Tuning a helical minibinder against a bacterial glutamyl-tRNA amidotransferase

The target is a bacterial protein annotated as glutamyl-tRNA amidotransferase, and the sequence here may be just one domain of it. The site is a mostly helical surface that mixes hydrophobic and charged side chains.

Target: MSIQEQLTAALKDAMKSGDTVRVSAIRMLRADIKNKEIEVKGPLKDADVIALIHKRIKKHKESIDQFEKANRQDLVEQEKKELAVLDPYLPKLLSGAELEKKLQAILDRVGATSAKEMGQVMKAIQTELSGQVDMKEVSQLVKNKLS

Starting binder, 76 residues: DRSRRIYYINNLFNFSDQFFLQMDRAIVRYQAKRKKAKGKKGKKGKKVKKKFRAEVAEIVDDYLEKIATILDLMFE

Co-folded model of the target and the binder:
């Protein structure tokens, strides 16, 4: 079941139960999805939706900072509740042997053998594995492989 | 019946509270951006006001859609 199908079902349930926090968080994300579909003139895949979720989480964190500076802890707590609604829709991050396998495949395809190709490799990783990896961990692993 | 009607009327009140929360957040964001835009660039202030008005319009539209959905559920 796609992320968008999960969101549609969860929104219906949240509307019926009056769960305003879930409704707010899901409707904001669905608006982002609709805007993106218009921009690319086509349907989104789960990878695209995952990228939008990360972007929305970043916006929530920026709002939290703003509301903290305004001494509005009540609004900070509301932002945190909405942010938490989105986390279950993210896949578990790739790690261990699975991450190593995917990184090596990218290195092999790019033909990267040294730090000179680091930028090219990281761009490919961002394109292919966006939202599925910890980029700090990946950067270190790639450095080690290319050294 | 009466229990179903009371239940969804309560949901309408909850979404009204959410509407005011969304407006409160929009106002706080606008005030913060206005303070940052003070200075010599009136163009920056005009852009901040335009974004605020657009956000308010979206909040109102969103609220009306949620109300319509709750009314549909009430009579489902």
């Amino acid at each position: 079941m796609s992320i968008q199908e999960q969101l549609t079902a969860a929104l219906k349930d949240a509307m019926k139960s009056g769960d305003t926090v879930r409704v707010s968080a899901i409707r904001m994300l669905r608006a982002d999805i609709k805007n993106k579909e218009i921009e690319v003139k086509g349907p989104l895949k789960d990878a695209d939706v995952i990228a939008l979720i990360h972007k929305r989480i970043k916006k929530h964190k920026e709002s939290i900072d703003q509301f903290e500076k305004a001494n509005r802890q009540d609004l900070v707590e509301q932002e945190k509740k909405e942010l938490a609604v989105l986390d279950p829709y993210l896949p578990k991050l790739l790690s261990g042997a699975e991450l190593e396998k995917k990184l090596q495949a990218i290195l092999d395809r790019v033909g990267a053998t040294s730090a000179k190709e680091m930028g090219q490799v990281m761009k490919a990783i961002q394109t292919e594995l966006s939202g599925q990896v910890d980029m700090k961990e990946v950067s270190q692993l790639v450095k080690n492989k290319l050294s | 019946d009466r229990s179903r009607r009371i239940y969804y009327i309560n949901n309408l009140f909850n979404f009204s509270d959410q509407f005011f929360l969304q407006m409160d957040r929009a106002i706080v964001r606008y005030q913060a951006k206005r303070k940052k835009a003070k200075g010599k660039k009136g163009k920056k202030g005009k852009k901040v006001k335009k974004k605020f008005r657009a956000e308010v319009a979206e909040i109102v539209d969103d609220y009306l859609e949620k109300i319509a959905t709750i009314l549909d559920l009430m009579f489902e």

One part of the site runs from target M15 to A31, and the other from S63 to E82. The binder's first helix reaches both, while its second lies along target M15, K16, V23 and R27. All structures and effects on binding described here are computed from a prediction of the interface, and none is measured. Each round mutates the running best, initially the starting binder, and is compared with it.

Round 1. Y7L+F15L+E65Y gives a large predicted loss. Binder Y7 hydrogen-bonds to the backbone of target K16, which leucine only grazes. Binder F15 rests against target M15, T20 and V23, whereas the smaller L15 finds no lasting contact. On the second helix, Y65 still meets target R27 but cannot keep the glutamate's salt bridge. New contacts elsewhere, including binder E76 with target K12, evidently do not compensate. The starting binder stays.

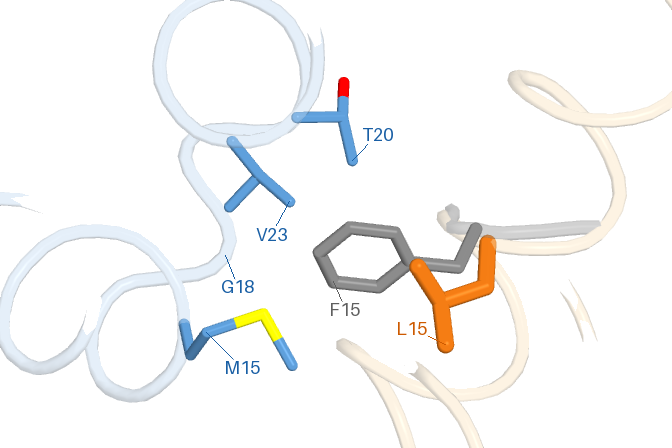
F15L beside target M15, G18, T20 and V23, with the old side chain gray, the new one orange and target residues blue. The close-ups each come from a single predicted structure, whose polar contacts are dashed; a bond that most other predictions lack is treated as absent in the text.

Round 2. N14I+R25H+I70F also brings a large predicted loss, and the binder can no longer be placed reliably. In the starting design, binder R25 lies across target F67 and L75 and forms salt bridges with E79 and E82. Histidine is shorter and mostly neutral, so it probably cannot do both jobs. Replacing binder I70, which touches target M15, or the peripheral N14 may also contribute. Nothing is kept.

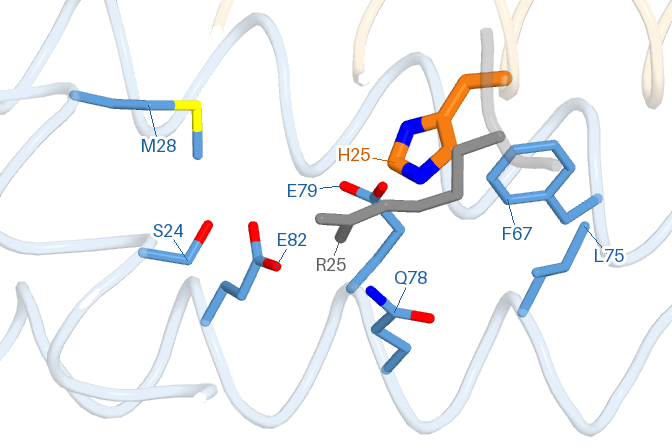
R25H with target F67, L75, E79 and E82.

Round 3. With R25D+K66R, the predicted loss is large and the binder docks differently. Binder D25 now meets target R27, while R66 leaves the old lysine's place by target M15, V23 and R27 for F67 and E79. A plausible reading is that the acidic patch repels the aspartate and recruits the new arginine instead. Both mutations are dropped.

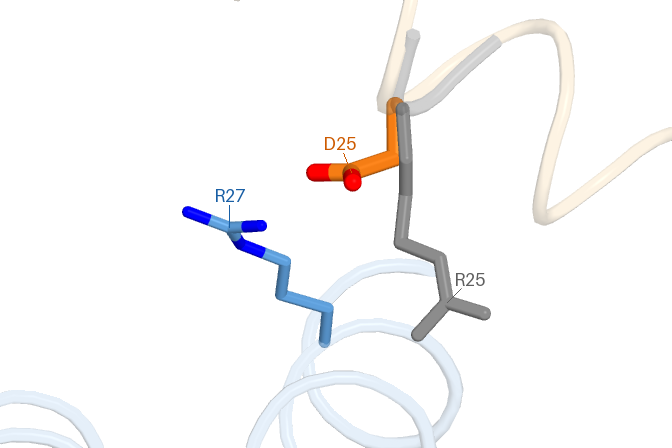
R25D near target R27, with the old binder laid onto the new pose.

Round 4. Y7H+F15R+Q18H produces a large predicted loss, with no dependable binding arrangement. It replaces binder Y7 and Q18, which hydrogen-bond to the backbone of target K16 and T20 respectively. It also puts a charge where binder F15 covers target M15, T20 and V23. Burying arginine there would be costly, though its effect cannot be separated from the others. The running best is unchanged.

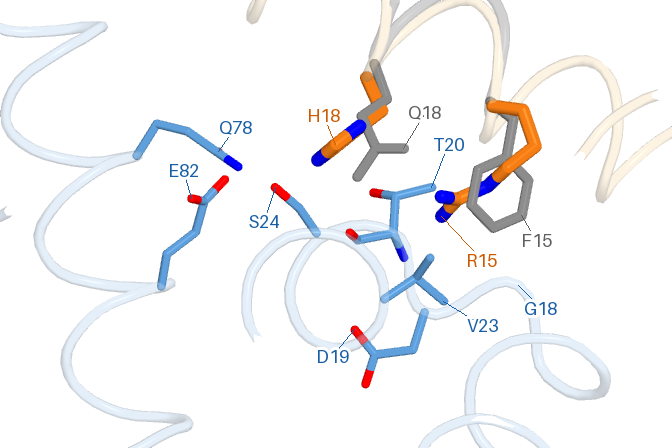
Q18H and F15R near target T20, V23 and S24, with the variant laid onto the earlier pose.

Round 5. N11V+V28T leaves predicted binding essentially unchanged. Binder N11 only skims the target from M15 to G18, and valine settles against G18. Threonine is shaped much like valine, so binder T28 keeps the contacts with target F67 and L75 while adding a hydrogen bond to R72. These additions bring no net benefit, and neither mutation is carried forward.

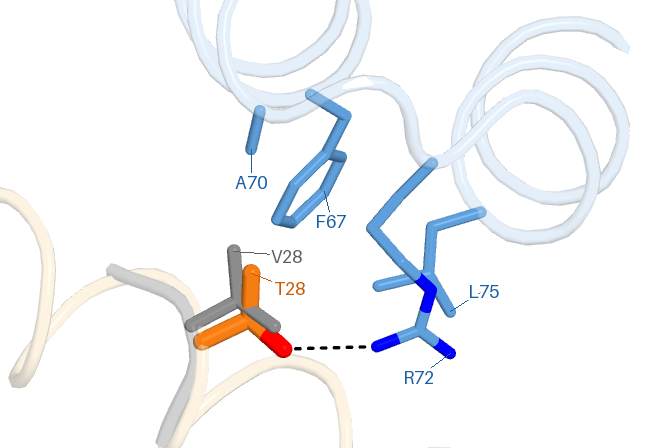
V28T among target F67, A70, R72 and L75.

Round 6. L21N+D24Y+K33E causes a large predicted loss, and the docking becomes uncertain. Binder L21 lies against target Q78, and D24 pairs with target R72, although it also sits near the like-charged D74. Tyrosine removes that repulsion but gives up the salt bridge, and asparagine makes position 21 polar. Binder K33 only brushes target Q66, so its reversal is harder to interpret. All are discarded.

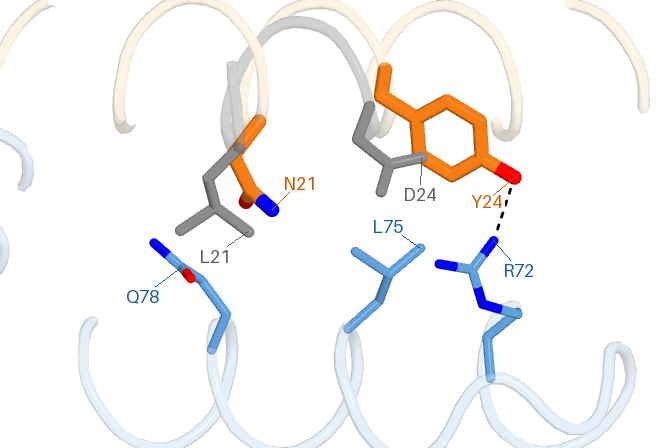
D24Y and L21N facing target R72, L75 and Q78.

Round 7. For Q22E+K66P+I70V, the result is a large predicted loss without a trustworthy pose. Binder K66 lies along target M15, V23 and R27, and I70 also touches M15. Proline lacks a backbone NH and probably distorts the second helix here, while valine shortens the reach toward M15. Binder Q22 has only faint contact with target S24 and M28. The starting binder remains.

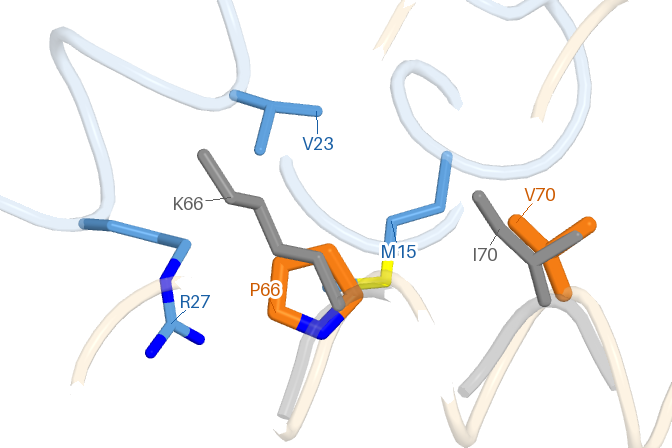
K66P and I70V beside target M15, V23 and R27.

Round 8. F15M+L21V makes no appreciable difference to predicted binding. The binder's new methionine holds target T20 and V23 but loses target M15, and binder V21 still reaches target Q78. Meanwhile, binder Q18 adds hydrogen bonds to target S24 and Q78, which may offset the loss. Methionine's length perhaps explains why it stays engaged where leucine did not in round 1. The pair is not kept.

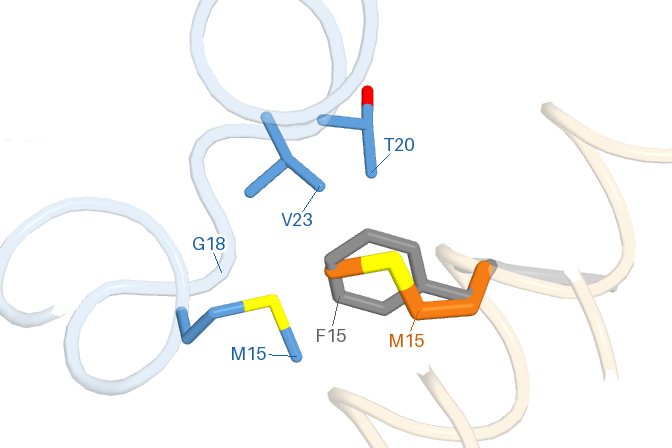
F15M with target M15, G18, T20 and V23.

Round 9. N14F+R29G leads to a large predicted loss, leaving the binder's position unresolved. Binder R29 rests against target Q66 and F67. Glycine removes that side chain and tends to destabilize helices. Binder N14 scarcely reaches target G18 and T20, but this is the second bulky hydrophobic residue there to accompany a large loss, so it remains a suspect too. Neither is retained.

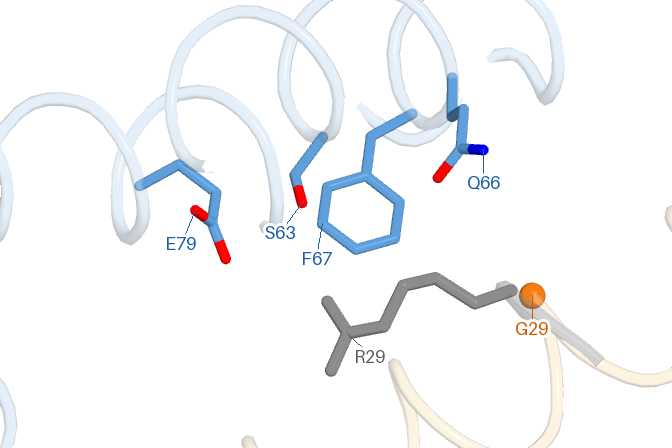
R29G near target S63, Q66, F67 and E79, with the variant laid onto the earlier pose.

Round 10. Y7K+Q18R+L21Y yields a large predicted loss, and no convincing complex emerges. The mutations replace binder side chains that meet target K16, T20 and Q78 respectively. Lysine brings positive charge toward target K16, while arginine and tyrosine add bulk on neighboring helical turns. Repulsion and crowding are both possible, but there are no reliable new contacts to check. The running best stands.

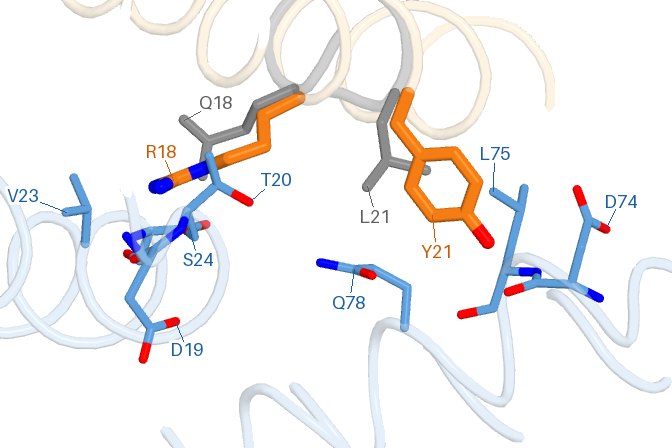
Q18R and L21Y near target T20, S24, L75 and Q78, with the variant laid onto the earlier pose.

Round 11. Y8D+R29M ends in a large predicted loss, again without a settled pose. Binder Y8 has only marginal contact with target K16. Methionine could in principle cover target Q66 and F67 as binder R29 does, but it lacks the charge. Taken with round 9, this hints that arginine matters here, although neither round changes it alone. Both mutations are set aside.

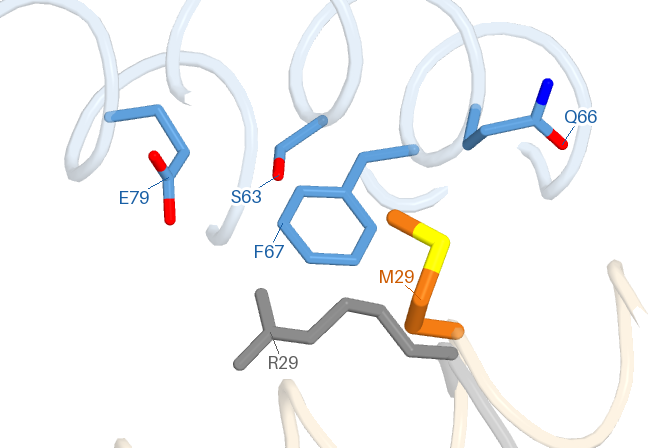
R29M beside target S63, Q66, F67 and E79.

Round 12. Q18M+K66N gives a clear predicted gain. Binder M18 gives up glutamine's hydrogen bond to the backbone of target T20 and spreads over T20, V21 and S24, a partly nonpolar surface that suits methionine. Binder N66 keeps target M15, lets go of V23 and hydrogen-bonds to R27, probably a better match than lysine beside arginine. The gain belongs to the pair, and it comes even though binder D62 loses its salt bridge to target R27. This becomes the running best.

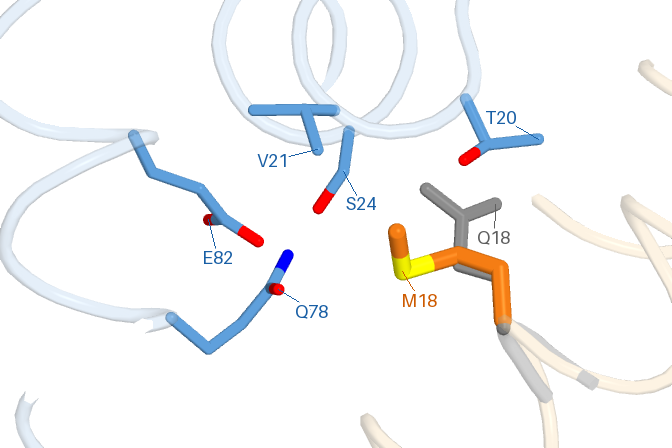
Q18M against target T20, V21 and S24.

Round 13. A37G+D61E+L73W results in a clear predicted loss. Binder positions 37 and 61 make no sustained target contact before or after, though glycine may weaken the first helix. W73 keeps leucine's contacts with target M15 and K16 and extends to K12. Binder N11 gains a hydrogen bond to the backbone of target M15, but binder M18 slips off target V21, so the larger ring may shift the fit. The round 12 design stays.

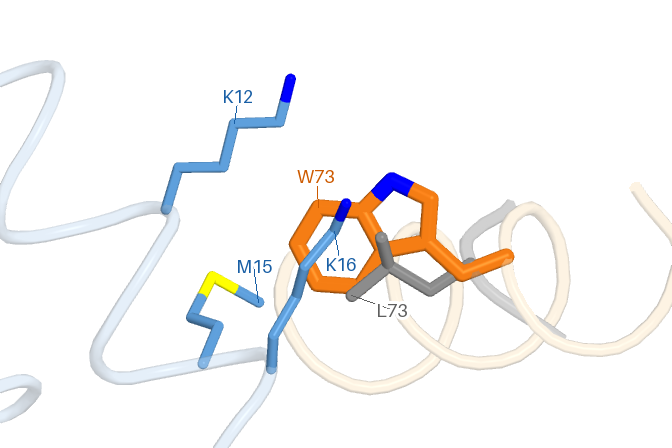
L73W with target K12, M15 and K16.

Round 14. L21F+V28T+L73W likewise shows a clear predicted loss. Binder F21 adds target L75 to its contact with Q78, T28 again hydrogen-bonds to target R72, and W73 again reaches target K12. However, binder M18 leaves target V21 and S24, and binder I70 leaves target M15. Tryptophan is common to this round and the previous one, making it a likely but unproven cause. None of these is adopted.

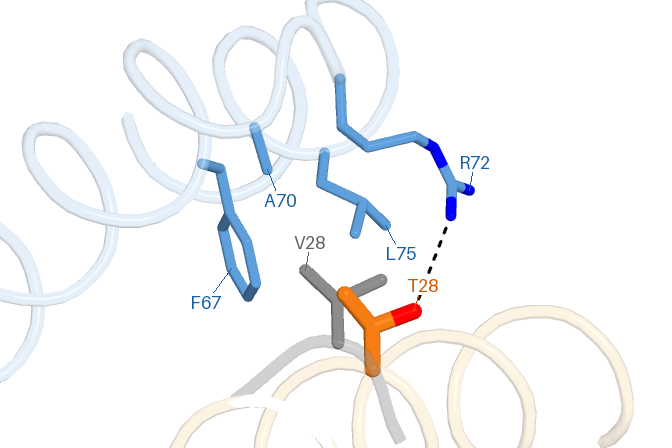
V28T next to target F67, A70, R72 and L75.

Round 15. N14K+M23L+E58Q delivers a clear predicted gain. Binder K14 brushes target S17 and G18 as well as T20, which asparagine already grazed. Binder position 23 stays off the target, and Q58 skims target A31 just as glutamate did. The only firm addition is binder F15 against target G18, so the contacts do not really explain the gain. All three mutations enter the running best.

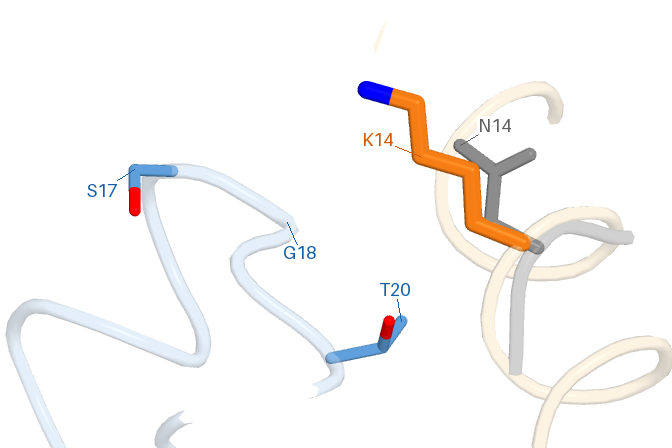
N14K near target S17, G18 and T20.

Round 16. Q58W+L73P incurs a large predicted loss. Binder W58 goes from glutamine's light touch on target A31 to lying across R27, M28 and A31. P73, however, gives up leucine's hold on target M15 and K16 and probably disrupts the end of the helix. Despite some new contacts along the first helix, binder F15 loses target G18 and binder M18 loses target V21. Any benefit from W58 cannot be judged here, and both mutations are dropped.

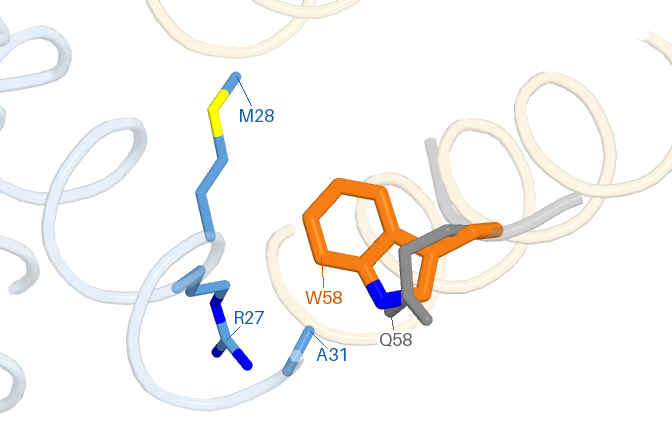
Q58W against target R27, M28 and A31.

The best design overall comes from round 15 and carries N14K+Q18M+M23L+E58Q+K66N. Its interface is confidently modelled, with a large predicted gain over the start.

Final binder: DRSRRIYYINNLFKFSDMFFLQLDRAIVRYQAKRKKAKGKKGKKGKKVKKKFRAEVAQIVDDYLENIATILDLMFE

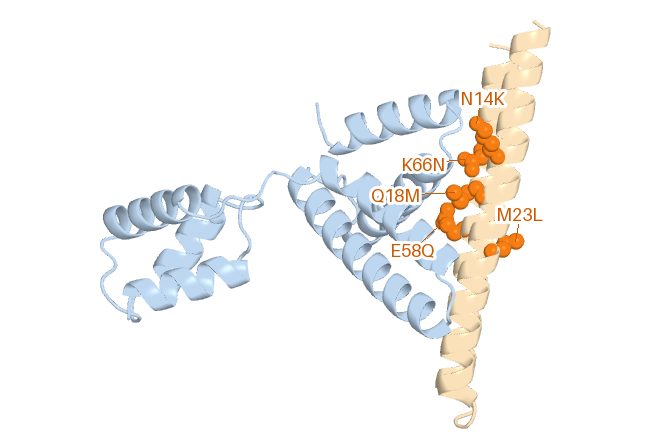
The whole final complex, with the target pale blue, the binder pale orange and side chains that differ from the start as orange spheres.

What does this target want from a binder? Because mutations always come in groups, the preferences are inferences. Around target M15, K16, T20 and V23, the predictions favor a close hydrophobic fit from binder F15, I70 and L73, with methionine apparently tolerated at 15. Binder Y7 adds a hydrogen bond to the backbone of target K16. They also favor the pairing of a flexible, nonpolar M18 over target T20, V21 and S24 with a neutral, hydrogen-bonding N66 beside target R27.

Across the site, the predictions favor long, positive side chains at binder 25 and 29. In the final model, both arginines lie against target F67 and pair with E79, and R25 also reaches E82. Binder D24 supplies an acid for target R72, a small branched residue at 28 covers target F67 and L75, and leucine or valine at 21 meets target Q78.

The predictions argue against proline in the second helix, replacing either of those arginines, a charge at binder 15, and large hydrophobic residues at 14, 21 or 73. Extra contacts are not enough by themselves, since designs that add them while loosening binder M18 from target V21 are consistently predicted to bind less well.